Designing a minibinder for a Glycomyces anti-sigma regulatory factor

The target is an anti-sigma regulatory factor (Ser/Thr protein kinase) from Glycomyces.

Target sequence: MATAAEPRPGVSQLAGEFRLAALPGSVGHARDMVRSLLGAWNLGRPPELLEMAQMVTAELVAHAVDSQPEDPRHLQTFLDFHGRQVGLIVLRVRLEQRSLLVEVWDDHPEPPIMREPTPDRSDLSRVMVVGTVSKAWDYYLPGSGGRVVWAELHLPHSMPLPEPEE

Starting minibinder: SSLLVPYDANGEPVVFRVEFNSEAQRRAFLAQLDEDLEDEDGTPESLADMEDGETRIVVSDGRRFEVTVEQFDEDNPYSIEIVARRVD

Computed backbone of the complex, before any changes:
């Protein structure tokens, strides 16, 4: 069967998008958003999917926070309460069939894999954590700029899909 | 504890966009954003009761926000966009 990965045409039945500041505190904020989102979608029990989703989200957002360019004048930025420019991160979470996709965009000019191919770097340890809990991960470079690093989690076979209610 | 973190850079708003399958899911998500939100009188505030396109002033940690909640995906009547802009 050659069609197992057909993307739904423009309609993820369930999706969330959250704009975050590229600050260490946003890692915890992102975990809280994922908890709220999966809770509302009835995907928080049994807790294993939520726990994996929070771990993947934390690693991907932390990678984005750690990847800020040296020259912030080229970022989409915020000023925090102390007048410091901070970069923009966009977290997206979406459900496609029985796959939960976690995507993190930042305005970094280089792909994550191309900088550190060696296995003994700290970047590898973030990728190793993502790889241990996810079915797959990769990146792409949107035409609008920046990069997206994503991870795919399978719903446990016993977990029902959320269905539209009437 | 608060999910509403002000990003007060040159008036840039906080933006959430979420798709749901039901009114119950949408209400549950919005109710979780109420933590530590108040109206201008200091009464606990809930975003879950906002109508499509409604704007309110809410207070979080002593800061005032203008919050708008509206449907953004014309193919999903349960979709919401939440835009919050700090006002003073």
């Amino acid at each position: 069967m050659a069609t197992a990965a057909e993307p739904r045409p423009g309609v993820s039945q369930l999706a969330g998008e959250f704009r975050l500041a590229a600050l260490p505190g946003s890692v915890g904020h992102a975990r809280d958003m994922v908890r709220s989102l999966l809770g509302a979608w009835n995907l928080g029990r049994p807790p294993e999917l939520l726990e994996m989703a929070q771990m993947v989200t934390a690693e991907l957002v932390a990678h984005a926070v750690d990847s800020q360019p040296e020259d912030p004048r080229h970022l989409q930025t915020f000023l925090d309460f102390h007048g410091r420019q901070v970069g923009l991160i966009v977290l997206r979470v979406r459900l496609e069939q029985r796959s939960l996709l976690v995507e993190v965009w930042d305005d970094h000019p280089e792909p994550p894999i191309m900088r550190e191919p060696t296995p003994d770097r700290s970047d590898l340890s973030r990728v190793m954590v993502v790889g241990t809990v996810s079915k797959a991960w990769d990146y792409y470079l949107p035409g609008s700029g920046g990069r997206v690093v994503w991870a795919e989690l399978h719903l446990p076979h016993s977990m029902p899909l959320p269905e539209p209610e009437e | 504890s608060s999910l509403l973190v002000p990003y007060d850079a040159n008036g840039e708003p906080v933006v959430f966009r979420v798709e749901f399958n039901s009114e119950a899911q949408r209400r549950a998500f919005l109710a979780q954003l109420d933590e530590d939100l108040e109206d201008e009188d200091g009464t606990p505030e809930s975003l879950a009761d906002m109508e499509d396109g409604e704007t309110r002033i809410v207070v979080s940690d002593g800061r005032r926000f203008e919050v708008t909640v509206e449907q953004f995906d014309e193919d999903n009547p349960y979709s919401i966009e939440i835009v919050a802009r700090r006002v003073d």

All structures and outcomes here are computed predictions, with none measured in an assay.

Round 1. Q: What does Q32L do in the binder's first helix? A: It scores below the starting design, which remains the current lead. Gln32 touches the target's Ser36 and hydrogen-bonds to it, whereas leucine can only touch it. Losing that polar partnership may explain the drop, though the binder's Tyr7 and Glu12 also lose contact with the target's Leu20 and Phe78, respectively.

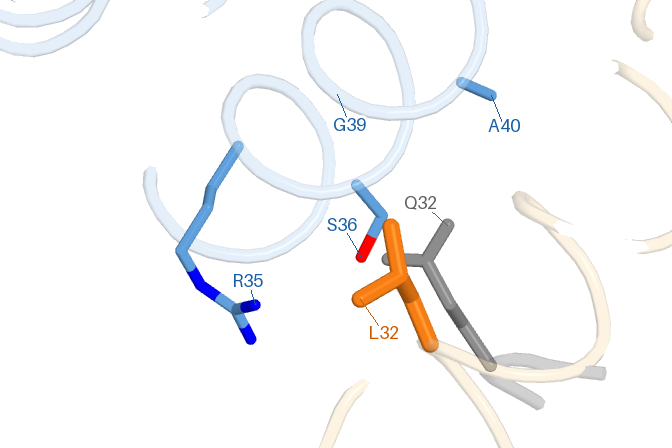
Q32L near the target's Ser36 and Ala40, with the old side chain gray, the new one orange and target residues blue. Only one of the repeated predictions is pictured each time, with dashes for its possible hydrogen bonds; the discussion ignores those that don't recur across predictions.

Round 2. Q: How does F20H fare, in the loop after the binder's first strand? A: The modelled interface deteriorates. Phe20 rests against the target's Trp41, but histidine only grazes Leu14, Ala40 and Trp41. The binder's neighboring Glu19 also loses its backbone hydrogen bond to that tryptophan. A polar ring seems a poor match for this nonpolar patch.

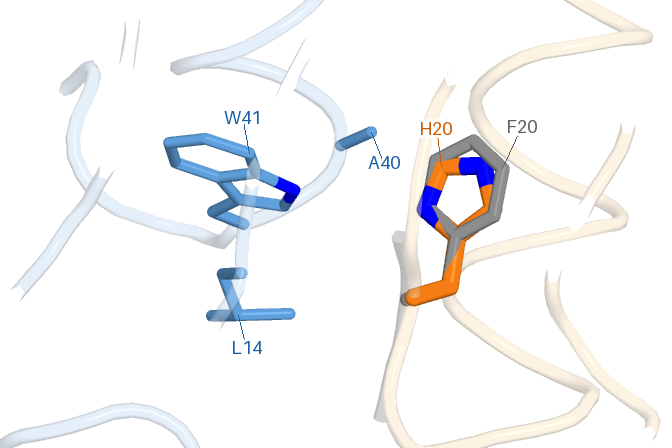
F20H with the target's Leu14, Ala40 and Trp41.

Round 3. Q: What happens with P6Q in the binder's opening loop and E19V in its first strand? A: The pair is predicted to be tolerated, with no gain, so neither is kept. Gln6 reaches the target's His29, where proline has no lasting contact. Val19 packs less against the target's Ala15 than glutamate does, but keeps the backbone hydrogen bonds to Ala15 and Trp41, which need no acidic side chain.

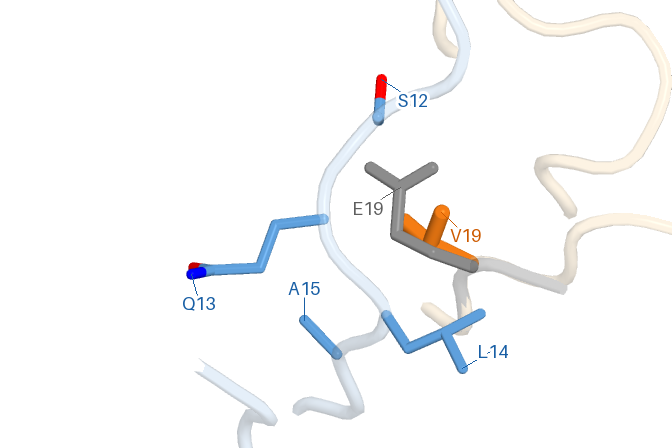
E19V beside the target's Gln13, Leu14 and Ala15.

Round 4. Q: What about Y7F, in the binder's opening loop? A: It scores level with the current lead and is not adopted. Tyr7 lies against the target's Leu20, Ala21 and Phe78 and hydrogen-bonds to the Ala21 backbone. Phenylalanine, lacking the hydroxyl, stays with Leu20 but otherwise meets Ser26, His29 and Met33. This alternative packing may offset the lost bond.

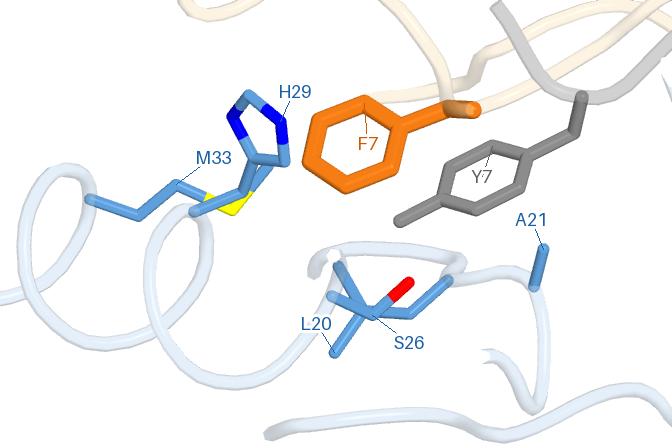
Y7F among the target's Leu20, Ala21, Ser26, His29 and Met33, with the old binder overlaid on the new pose.

Round 5. Q: How does the binder's first helix respond to F29N? A: The variant comes out far behind in the prediction. Phe29 nestles against the target's Phe18, Ser36 and Leu37, and with asparagine there, the binder cannot be placed reliably at all. A small amide probably cannot fill this largely hydrophobic site, which suggests the ring is an anchor.

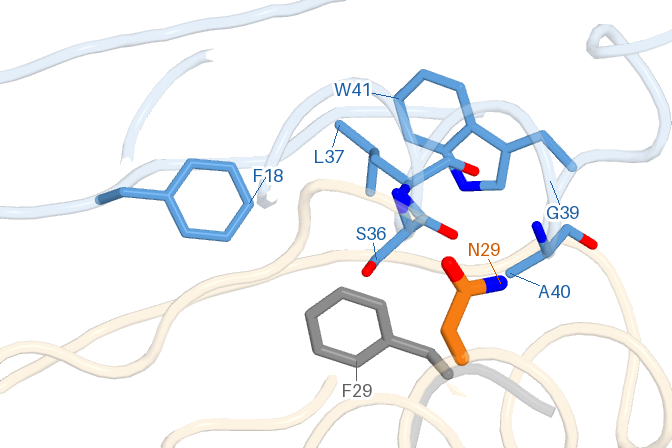
F29N near the target's Phe18, Ser36 and Leu37, with the variant overlaid on the earlier design's pose.

Round 6. Q: What follows from L3Y, near the binder's N-terminus, together with E19L? A: Predicted binding is essentially unchanged, and the current lead stands. Like Leu3, Tyr3 touches the target's Asp32 and Met33, but it trades contact and a backbone hydrogen bond with His29 for bonds to their backbones. Leu19 shifts from the target's Leu14 to Gln13 while preserving its backbone bonds. These look like even exchanges.

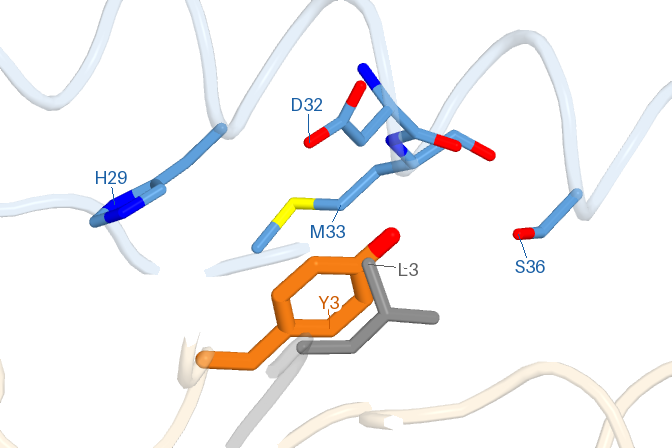
L3Y with the target's His29, Asp32 and Met33.

Round 7. Q: And if the binder carries Y7I with E19L? A: The pair comes out even in the prediction and is set aside. Ile7 retains the target's Leu20 and Ala21 but gives up Phe78 and tyrosine's hydrogen bond. Leu19 behaves as before. In this combination at least, a nonpolar side chain appears sufficient at binder position 7, even without a ring.

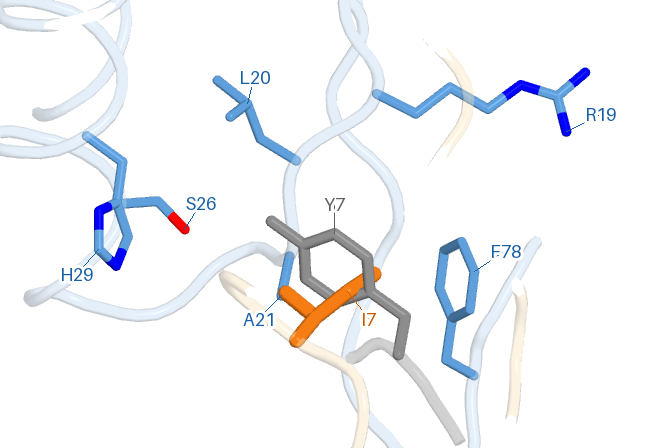
Y7I near the target's Leu20, Ala21 and Phe78.

Round 8. Q: What is the effect of Q25P in the binder's first helix and R86K in its last strand? A: Together they are predicted to diminish binding. Gln25 touches the target's Ala40 and Trp41, while proline keeps only Ala40. Lys86 fails to sustain arginine's contact with the target's Phe81, and the binder's Ala28 leaves the target's Ala40. Proline may disturb the helix, but either change could be responsible.

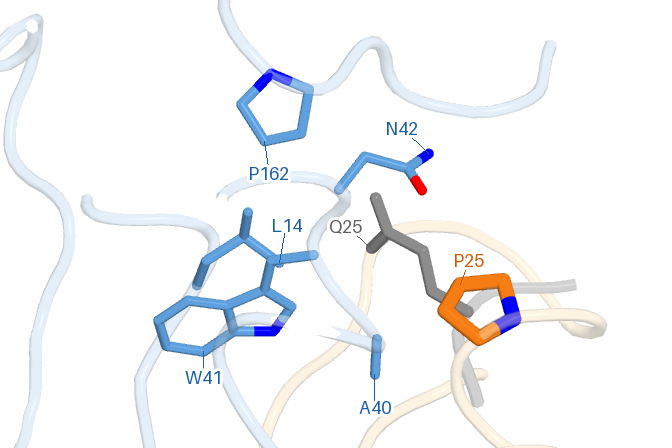
Q25P beside the target's Ala40 and Trp41.

Round 9. Q: Where do E19A and F29I leave the binder? A: They score far below the current lead. Ala19 retains only its backbone pairing with the target's Ala15, losing the packing and the Trp41 bond. Ile29 touches the target's Ser36 but not Phe18 or Leu37. Hydrophobicity may not suffice without phenylalanine's reach, although the alanine could share the blame.

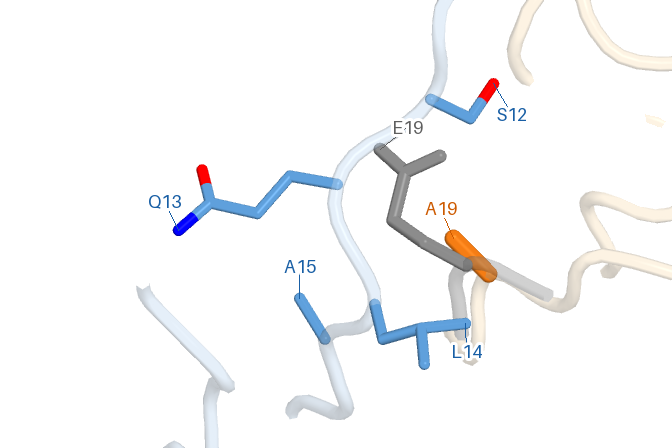
E19A with the target's Leu14 and Ala15.

Round 10. Q: What comes of V15I, in the binder's first strand? A: It is predicted to be tolerated, without benefit, so valine stays. Both side chains lean on the target's Arg19. Both are also beta-branched, a shape that suits strands, and the extra carbon finds no new partner.

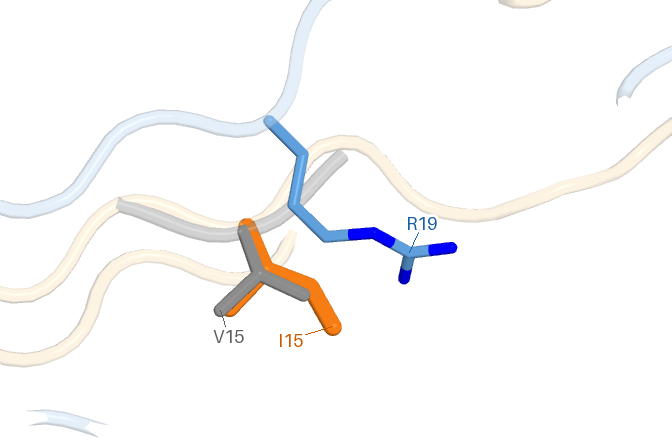
V15I next to the target's Arg19.

Round 11. Q: How do F16Y in that strand and Q71P in a later binder loop perform? A: The modelled interface holds steady, and neither change is retained. Phe16 contacts the target's Phe18 and Met33. Tyrosine keeps Phe18 and swaps Met33 for a hydrogen bond to His29, apparently a fair trade. Binder position 71 forms no persistent contact as glutamine or proline.

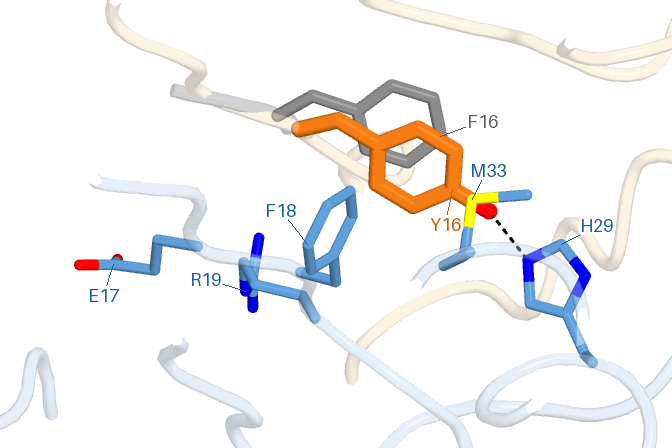
F16Y with the target's Phe18, His29 and Met33.

Round 12. Q: What does F20M do in the loop after the binder's first strand? A: It is predicted to boost binding, and the variant becomes the current lead. Methionine settles against the target's Ala40, whereas phenylalanine leans on Trp41. The contacts alone do not explain the gain. Perhaps a flexible, nonpolar chain fits this corner better than either ring, phenylalanine or histidine.

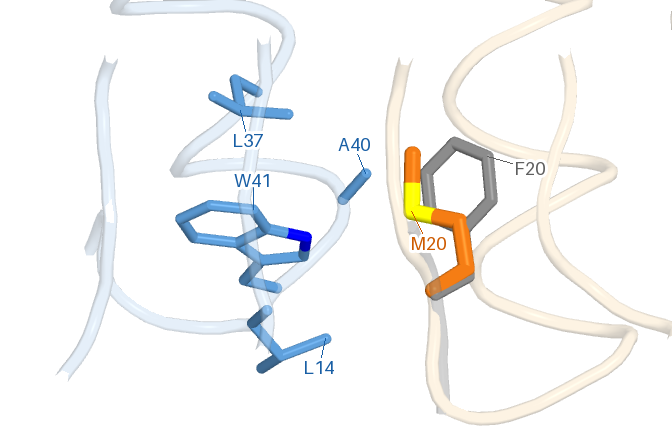
F20M among the target's Leu14, Leu37, Ala40 and Trp41.

Round 13. Q: What happens on adding E19Y, plus L33I in the binder's first helix? A: The modelled interface improves, and both changes join Met20 in the current lead. Tyr19 drops glutamate's contacts with the target's Gln13 and Leu14, but keeps Ala15 and the backbone bonds. Binder position 33 has no stable target contact either way. The binder's Met20 now also reaches the target's Trp41, and its Asn21 meets the target's Glu163. A better-seated loop may help, but neither change can be credited alone.

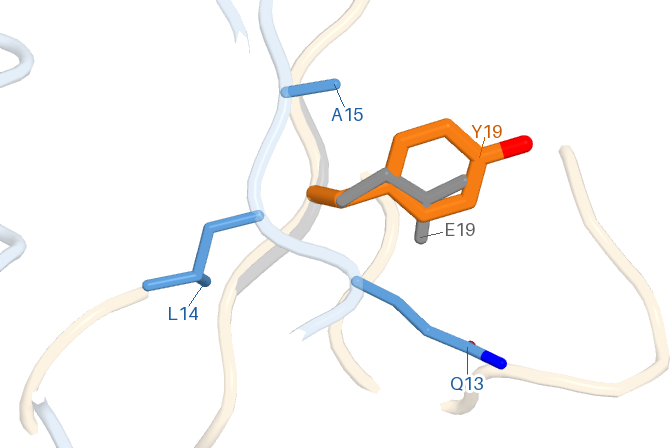
E19Y beside the target's Gln13, Leu14 and Ala15.

Round 14. Q: How does the binder take E12Q, in its opening loop, with F16P? A: The pair is predicted to be severely damaging. Gln12 loses glutamate's contact with the target's Phe78. Pro16 still touches the target's Phe18 but not Met33, and the binder's Val15 loses its backbone pairing with the target's Arg19. Proline, which lacks an amide hydrogen and distorts strands, is the likelier cause, though it is not tested separately.

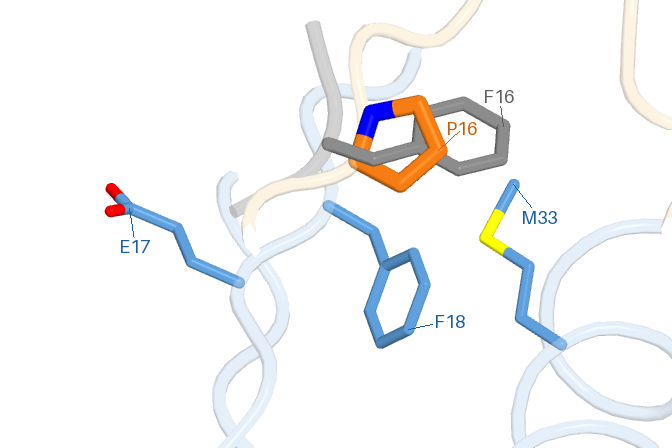
F16P with the target's Glu17, Phe18 and Met33.

Round 15. Q: What about D8E, in the binder's opening loop, with F29S? A: This design falls far behind in the prediction. Asp8 touches the target's Leu79, while glutamate merely skims Leu79, Asp80 and Phe81. Ser29 only brushes the target's Ser36 and Ala40, abandoning phenylalanine's contacts with Phe18 and Leu37. Given round 5, the missing ring is probably the main cost.

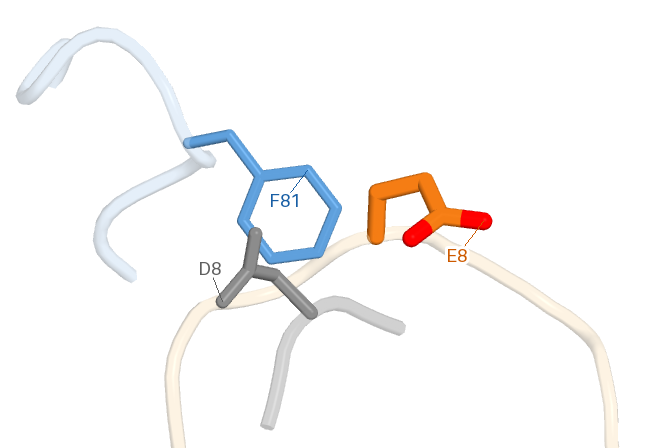
D8E near the target's Phe81, with the old binder overlaid on the new pose.

Round 16. Q: How does Y7E fare in that same binder loop? A: It scores below the current lead. Tyrosine's contacts with the target's Ala21 and Phe78 disappear, along with its hydrogen bond, leaving glutamate only a glancing touch on Phe81. Since phenylalanine and isoleucine manage without that bond, the penalty more plausibly comes from replacing nonpolar bulk with a charge.

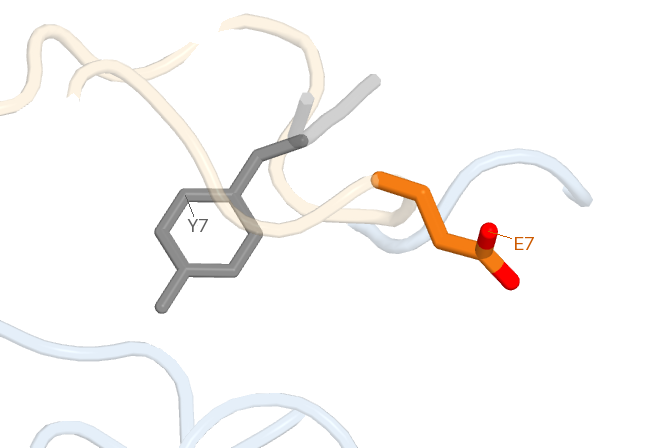
Y7E, with the old binder overlaid on the new pose and no target residue close enough to draw.

Round 17. Q: What results from the binder loop changes G11V and M20R? A: They are predicted to diminish binding sharply, and no dependable arrangement of the complex emerges. In the current lead, Gly11 just reaches the target's Leu79, and Met20 lies against Ala40 and Trp41. Arginine brings charge to that nonpolar patch, while valine may strain a turn suited to glycine. Either could explain the result.

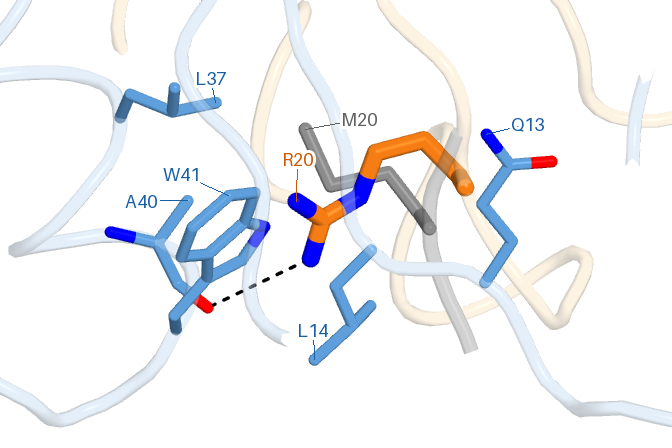
M20R near the target's Leu37, Ala40 and Trp41.

Round 18. Q: What do L3F and V15L do to the binder? A: The modelled interface deteriorates, so neither is kept. Phe3 loses leucine's hold on the target's Asp32 and Met33. Leu15 only skirts the target's Glu17, Phe18 and Arg19, without valine's backbone pairing to Arg19, and the binder's Tyr7 leaves the target's Ala21 and Phe78. Leucine may support the strand less well than valine or isoleucine, but the two changes cannot be separated.

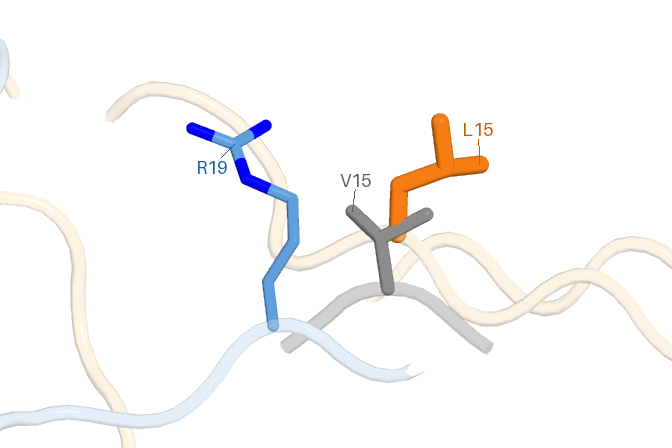
V15L beside the target's Arg19.

The best design overall comes from round 13. It carries E19Y, F20M and L33I, and scores above the start with a confidently predicted interface.

Final minibinder: SSLLVPYDANGEPVVFRVYMNSEAQRRAFLAQIDEDLEDEDGTPESLADMEDGETRIVVSDGRRFEVTVEQFDEDNPYSIEIVARRVD

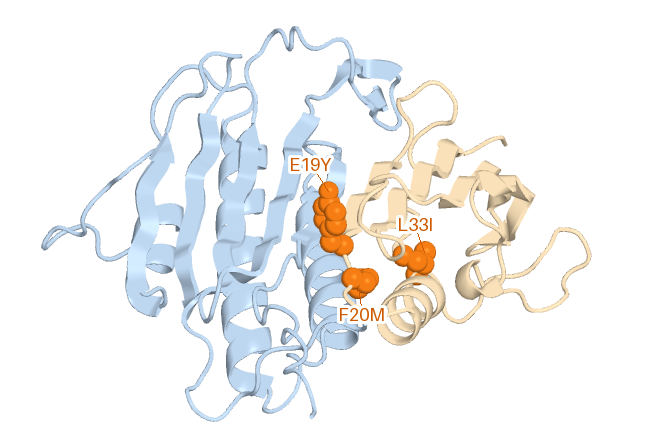
The whole final complex, with the target pale blue, the binder pale orange and side chains that differ from the start as orange spheres.

What does this target want from a binder? The predictions favor a strand whose positions 15, 17 and 19 pair through the backbone with the target's Arg19, Glu17 and Ala15. On that binder strand, valine or isoleucine suits position 15, and an aromatic ring suits 16, against the target's Phe18. Binder position 19 accepts varied side chains, with tyrosine in the best design.

The predictions also favor keeping the binder's Phe29 against the target's Phe18, Ser36 and Leu37, since every design that replaces it scores far lower. Binder position 20 does best with flexible, nonpolar methionine beside the target's Ala40 and Trp41. Nonpolar bulk is preferred at binder position 7, and glutamine over leucine at 32, facing the target's Ser36.

They disfavor acidic charge at binder position 7 and histidine at 20. Evidence from paired changes, which is less certain, also argues against arginine at 20, leucine at 15 and proline at 16 or 25.